Researcher: Which surface of the target, a BON domain-containing protein from Legionella, does this nanobody cover?

Modeller: The site is a patch of loops beside a helix. The structures and binding effects we discuss are all computed, not measured.

Researcher: Here is the target: MSKVTMKVSNGTIYLSGEVDSDKDFENIVTLAESTAGVTAVNVDNLFVKDNHQSLADLYLTAKIKGTLIRKNILDKNFSAWTIDIKTQNGHVYLTGQADSVINKQAILDTVKSITEVKTIDDNL

And the starting nanobody, numbered sequentially like the target: QVQLVESGGALVQPGGSLRLSCAASGFTASFFQMRWYRQAPGKEREWVAGMAANGSYTSYEDSVKGRFTISRDDARNTVYLQMNSLKPEDTAVYYCNVNSDRDYWGQGTQVTVSS

Here is the predicted structure of the unmutated complex.
């Protein structure tokens, strides 16, 4: 069970407390990053109890997903997604099927715009 | 090369105090979640305390809350576990842990609480 406090200040969402798993961390940060008007999400005080993946990679995945939702490029309902996004040490792996050529380009442009991204492996 | 080296384990009487140190090298400890675990003879390793990366949030296993404090000295790249009001059931080997690209563990330091 997650115990997370959220505070908002000057466009930054501050998440503090703890979540049970890597997936819970990714989900809550994705939700925060997807929020309209948000310019940053701070996770300095967010602890993951059952942590097995790099928090930097989890955060980057969540930032990519949340940004794509916030920009209306992908649906906020994850069950509608036909693509998968994974990160490892700043390297982003995109697989699956984009809805269109225009949609694929929007996804790629968005991922490229994120500072923490080192490389993109495009299999869309 | 990531290394974690624990120190400070000792024999102490019930009610006593100890401070364990975990010297980290090969990475910056404040960029990752740092954890303490312990393993008593014949038991599975159990999580004791942890702290969030780049912040002050700490979390503790219920039986140590109020007695143990995890802290960090960024200048020394070292994590501490201050253990107060020690009880015989705290007797264990204490391990420092970080998960970055994989799980890393120290060698452990023995804490024995006995009369």
């Amino acid at each position: 069970m997650s115990k997370v406090t959220m505070k908002v200040s000057n466009g930054t969402i501050y998440l503090s407390g703890e979540v049970d798993s890597d997936k819970d961390f990714e989900n809550i940060v994705t939700l925060a990053e997807s929020t309209a008007g948000v310019t940053a999400v701070n996770v300095d005080n967010l602890f993951v109890k059952d942590n097995h993946q790099s928090l930097a990679d989890l955060y980057l995945t969540a930032k990519i997903k949340g940004t794509l939702i916030r920009k209306n490029i992908l649906d906020k309902n994850f069950s509608a997604w036909t693509i998968d996004i994974k990160t490892q040490n700043g390297h982003v792996y995109l697989t699956g099927q984009a809805d269109s050529v225009i949609n694929k380009q929007a996804i790629l442009d968005t991922v490229k715009s994120i500072t923490e991204v080192k490389t993109i492996d495009d299999n869309l | 090369q990531v290394q974690l080296v624990e120190s400070g384990g000792a024999l102490v009487q019930p009610g006593g105090s100890l401070r364990l140190s975990c010297a980290a090298s090969g990475f910056t400890a404040s960029f990752f979640q740092m954890r303490w675990y312990r393993q008593a003879p014949g038991k599975e390793r159990e999580w004791v305390a942890g702290m969030a990366a780049n912040g002050s949030y700490t979390s503790y296993e219920d039986s140590v809350k109020g007695r143990f404090t995890i802290s960090r000295d960024d200048a020394r790249n070292t994590v501490y576990l201050q253990m107060n009001s020690l009880k015989p059931e705290d007797t264990a080997v204490y391990y420092c842990n970080v998960n970055s690209d994989r799980d890393y563990w120290g060698q452990g330091t023995q804490v024995t609480v006995s009369s």

What does S56G/Y57I/S59N do in the binder's CDR2?

Modeller: The starting design has no reliable placement, so these residues have no known partners. The modelled interface deteriorates, and the mutant is also unplaced, leaving no contacts to explain why.

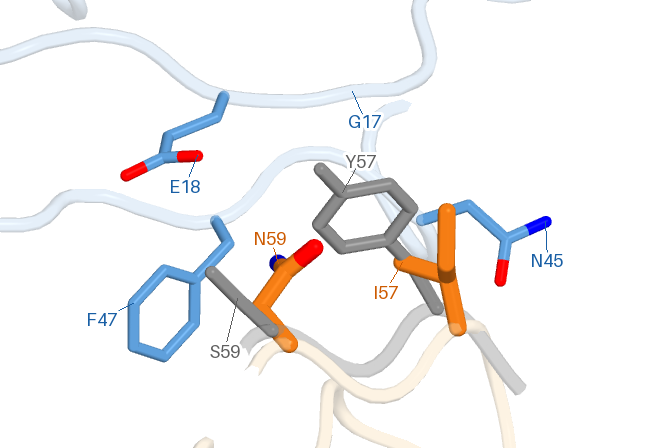
Y57I/S59N with target G17, E18, N45 and F47; close-ups show old side chains in gray, new ones in orange and target residues in blue. These views use one predicted model apiece and draw its polar contacts as dashes; the description keeps to bonds found in a majority of the models.

Researcher: What about N54R/Y57N, in the same loop?

Modeller: Neither original residue has a defined contact. Predicted affinity is lower than for the start, and the binding position stays uncertain.

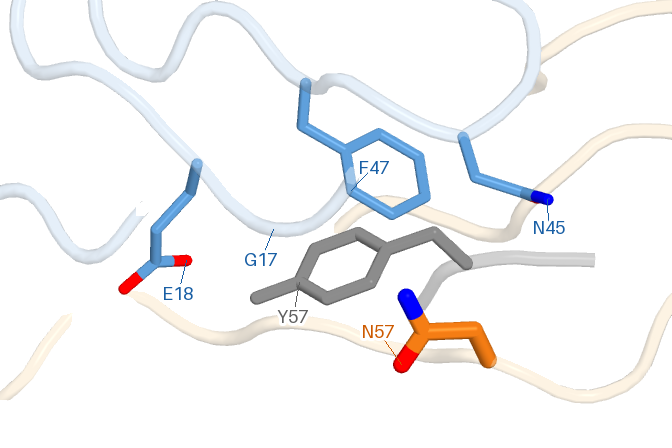
Y57N with target G17, E18, N45 and F47.

Researcher: And Q33L/R35N/A53Q, spanning CDR1 and CDR2?

Modeller: Again the original partners are unknown. This mutant underperforms in silico, with no dependable pose to suggest a cause.

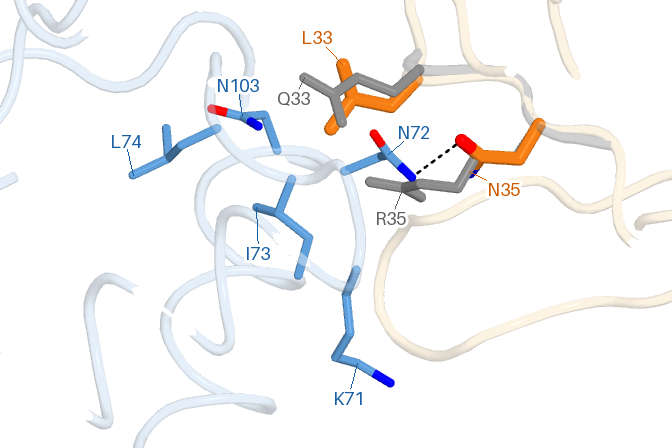
Q33L/R35N with target K71, N72, I73 and L74, the old binder overlaid on the new pose.

Researcher: Q33F/M51V/N99H changes one residue in each CDR. How does it fare?

Modeller: None of the three has an assigned partner. The combination is computed to be unfavorable, and the added rings yield no trustworthy placement.

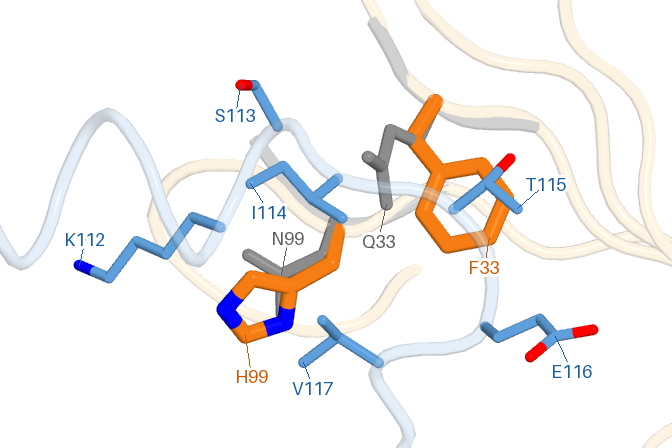
Q33F/N99H with target K112 to V117, the old binder overlaid on the new pose.

Researcher: How about G50E/A53N in CDR2?

Modeller: Both small residues lack established contacts. The mutant is predicted to bind more weakly, and where it sits is unresolved.

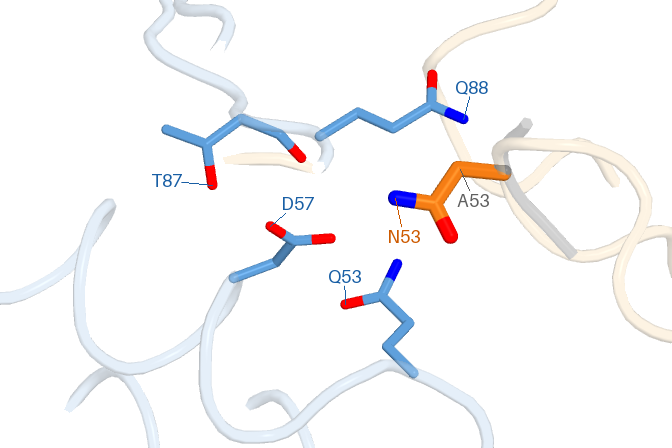
A53N with target Q53, D57, T87 and Q88, the old binder overlaid on the new pose.

Researcher: And G50V/S56A?

Modeller: These CDR2 positions also have no known partners. Predicted affinity is lower, still without a credible pose, so the start remains the current lead.

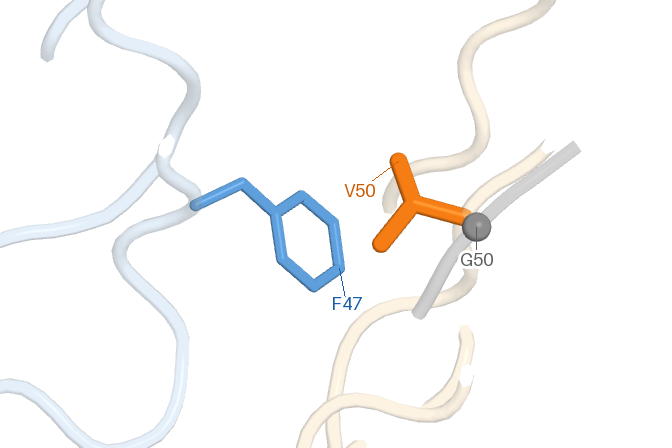
G50V with target F47.

Researcher: What happens with S30R/R102G, in CDR1 and CDR3?

Modeller: Neither old residue has a defined contact. The modelled interface improves greatly, and this becomes the current lead. The binder now has a definite position: R30 forms a salt bridge with target D44, while G102 grazes target S54. The charge pair may anchor CDR1, and removing the long arginine may let CDR3 approach, but their effects can't be separated.

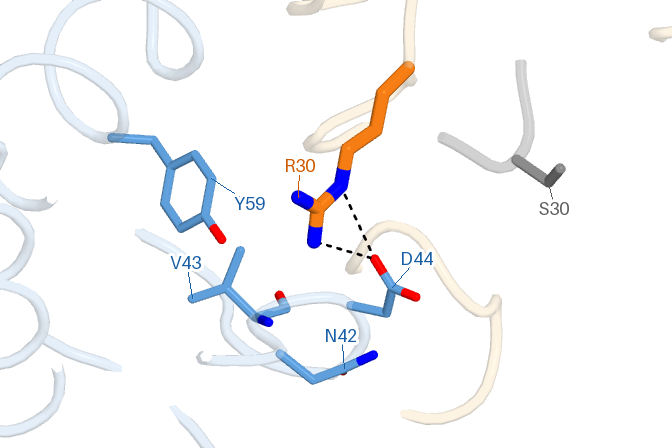
S30R with target N42, V43, D44 and Y59, the old binder overlaid on the new pose.

Researcher: On that background, what does G50L/A53N do?

Modeller: Binder G50 brushes target F47, and A53 lies against target D44, sharing a backbone-to-backbone hydrogen bond. The mutant is predicted to bind much more weakly. The pose shifts: L50 only skims target F47 and V48, and N53 has no lasting contact. Binder R35, Y37 and W47 gain hydrogen bonds to target K49 or D50, but R35 and W47 lose their packing against F47, and Q33 its bond to target V48. The added bulk probably pushes CDR2 out of register.

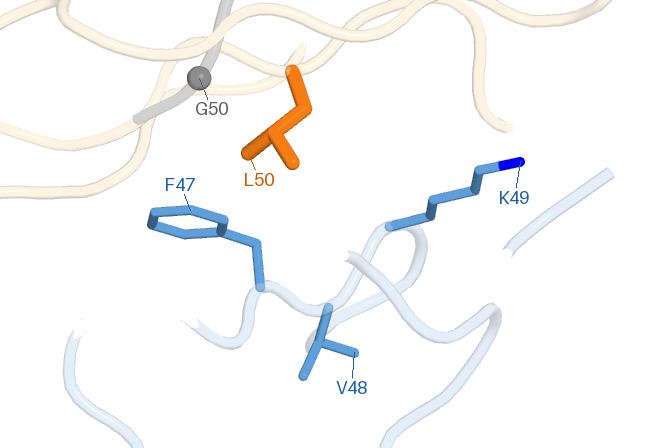
G50L with target F47, V48 and K49.

Researcher: What about A52D/N99T/S100N?

Modeller: Binder A52 nestles against target N45, L46 and F47. N99 hydrogen-bonds to target N51 and the backbones of Q53 and L55, and S100 pairs its backbone with target A56. Predicted affinity is far lower, and the pose becomes unreliable. Burying a charge at 52 could be costly, and threonine may not reach asparagine's partners.

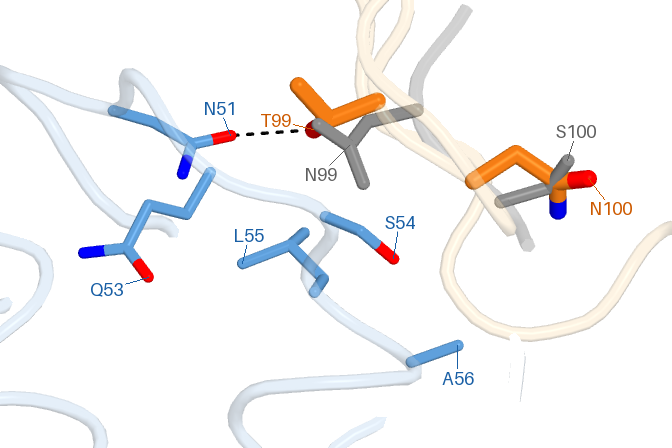
N99T/S100N with target N51, Q53, S54, L55 and A56.

Researcher: And R30S/G50S/S100P?

Modeller: The old residues provide the D44 salt bridge, a light touch on F47 and the backbone bond to A56. The modelled interface deteriorates sharply, leaving no clear placement. Serine can't form a salt bridge, and proline restricts the backbone and lacks an amide hydrogen, so either could contribute, as could crowding at 50.

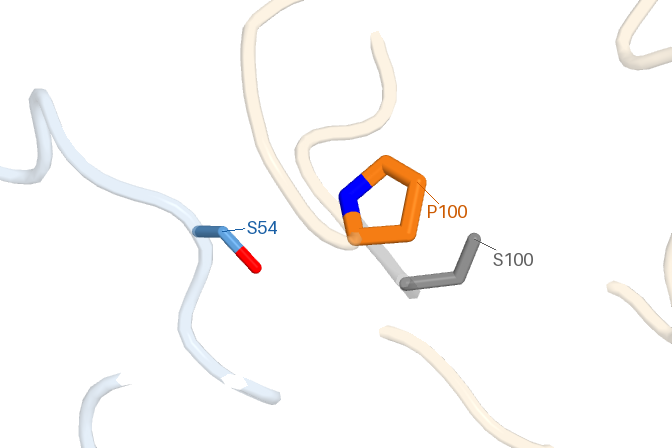
S100P with target S54, the mutant overlaid on the earlier pose.

Researcher: How does N54R/Y57A/D101E compare?

Modeller: Binder N54 rests against target D44 and N45, with a backbone bond to D44. Y57 covers target G17, E18 and F47, hydrogen-bonding to E18 and, through its backbone, to N45. D101 only skirts target S54, A56 and N89. The mutant underperforms badly in silico and has no settled pose. Losing the tyrosine's broad ring is a plausible cause, though not an isolated one.

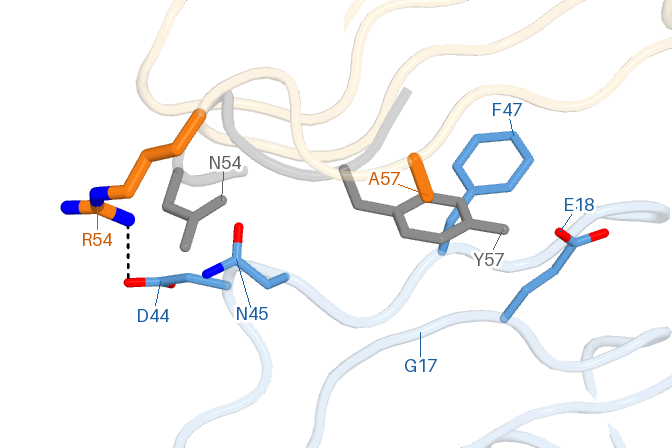
Y57A/N54R with target G17, E18, D44, N45 and F47.

Researcher: What does A29S/R35S/S56G do?

Modeller: Binder A29 has no persistent partner, and S56 grazes target N45. R35 lies against target F47 and N51, hydrogen-bonding twice to N51. Predicted affinity is much higher, so all three mutations enter the current lead. S29 stays free, G56 still grazes N45, and S35 merely brushes F47. Binder Q33 gains packing against target V48, while A52 loses it against F47. These contacts don't explain the gain well; perhaps removing a bulky, partly buried charge lets the surfaces settle together.

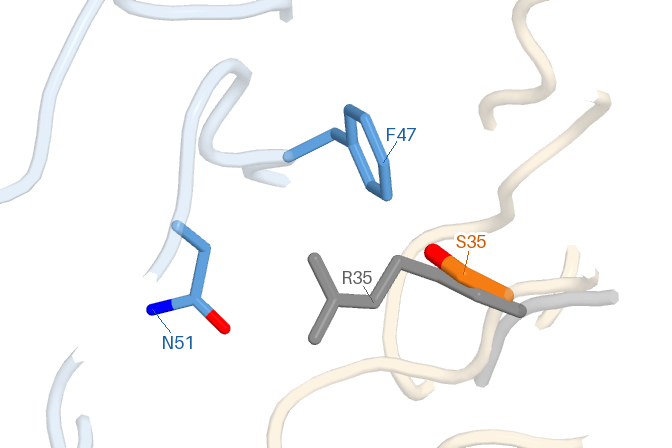
R35S with target F47 and N51.

Researcher: And A53S/S59A/D103R?

Modeller: Binder A53 has its backbone bond and packing with target D44, S59 rests on target F47, and D103 lightly touches target N51 and H52. This is computed to be favorable and becomes the current lead. S53 and A59 keep the same contacts. R103 hydrogen-bonds to N51's side chain and backbone and lies along target H52 and Q53. Arginine's reach and hydrogen-bond donors probably help, though the other mutations may share the credit.

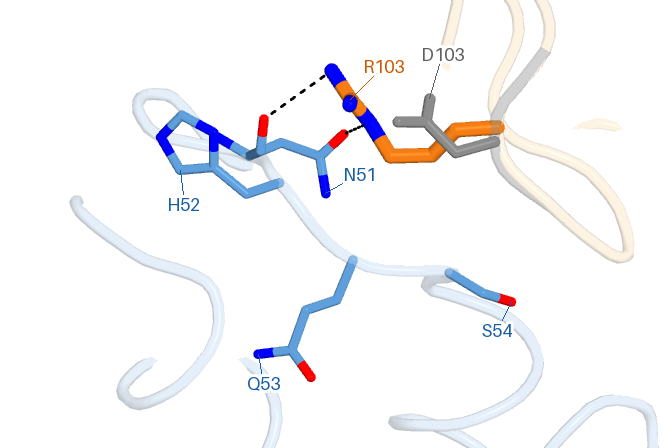
D103R with target N51, H52, Q53 and S54.

Researcher: What about S53T/Y57W?

Modeller: Binder S53 holds target D44, while Y57 spans target G17, E18, N45 and F47. Predicted affinity is essentially unchanged, so the current lead stays. T53 keeps the D44 contacts. W57 retains the hydrogen bonds to E18 and N45, but packs only against G17 and E18. Another aromatic ring with a donor seems an adequate substitute.

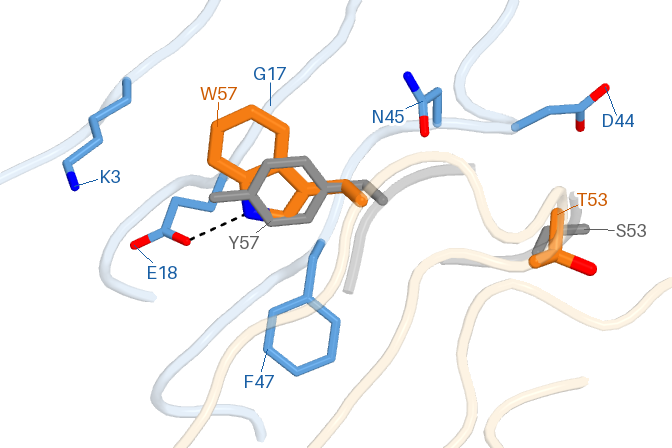
Y57W/S53T with target G17, E18, D44, N45 and F47.

Researcher: How does F32I/M51I/G102Y fare?

Modeller: Binder F32 sits among target V43, L55, A56 and Y59, while M51 and G102 just brush target F47 and S54, respectively. The mutant is predicted to bind far more weakly. I51 still brushes F47, but I32 and Y102 make no stable contact. Binder F31 moves onto V43, L55 and A56, A52 loses target L46, and R103 loses a bond to N51 and its packing against H52. Isoleucine may be too short for that hydrophobic patch, and tyrosine may displace CDR3.

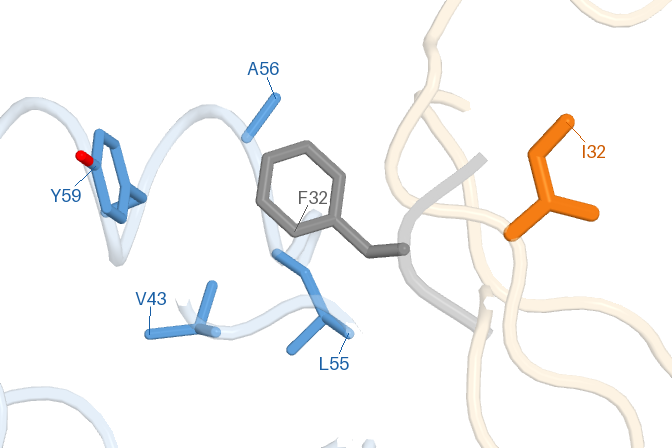
F32I with target V43, L55, A56 and Y59.

Researcher: And Q33D/A52V/Y57F?

Modeller: Binder Q33 lies against target F47, V48 and L55, bonding to V48's backbone. A52 fits against target N45 and L46, and Y57 hydrogen-bonds to E18. The combination is computed to be strongly unfavorable, and no reliable pose survives. Aspartate brings charge to a hydrophobic spot, valine adds bulk, and phenylalanine has no donor for E18; any of these could matter.

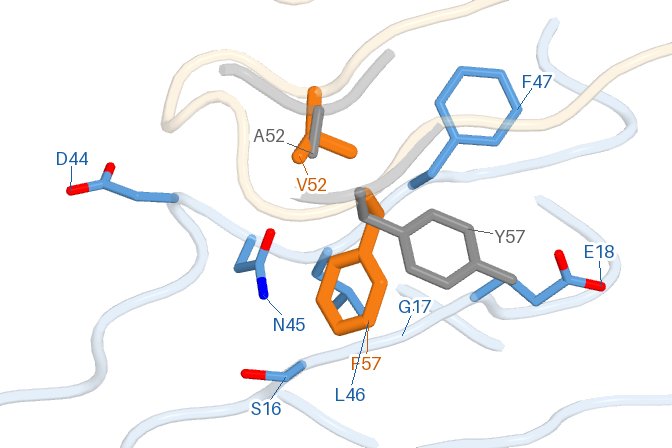
Y57F/A52V with target G17, E18, N45, L46 and F47, the mutant overlaid on the earlier pose.

Researcher: Which design comes out best?

Modeller: The one carrying A29S/S30R/R35S/A53S/S56G/S59A/R102G/D103R. It greatly outperforms the start in silico, and its interface is confidently predicted.

Its sequence is: QVQLVESGGALVQPGGSLRLSCAASGFTSRFFQMSWYRQAPGKEREWVAGMASNGGYTAYEDSVKGRFTISRDDARNTVYLQMNSLKPEDTAVYYCNVNSDGRYWGQGTQVTVSS

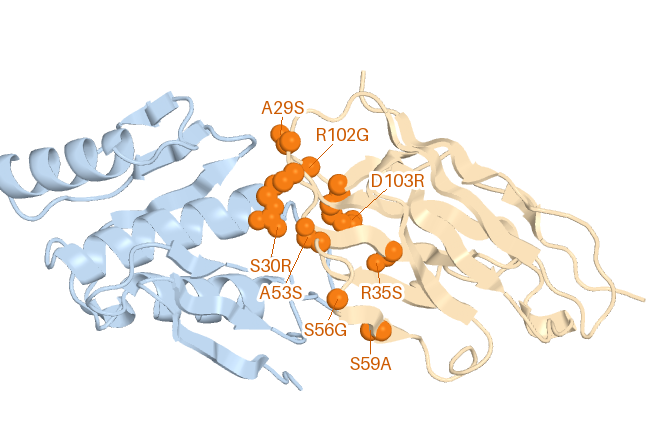
The final complex, with the target pale blue, the binder pale orange and side chains that differ from the start as orange spheres.

Researcher: So what does this target want from a binder?

Modeller: The predictions favor a positive charge at binder position 30 facing target D44, and phenylalanine at 32 against target V43, L55, A56 and Y59. Binder Q33, W47 and a small residue at 59 surround target F47. In CDR2, they favor alanine at 52, backbone bonds from 53 and 54 to D44, and tyrosine or tryptophan at 57 bonding to target E18. In CDR3, asparagine at 99 and arginine at 103 supply hydrogen bonds around target N51.

They argue against enlarging binder G50, A52 or G102, placing acidic residues at 33 or 52, and removing the ring at 32 or the ring or donor at 57. Every mutant combines several mutations, so each single-position preference is an inference.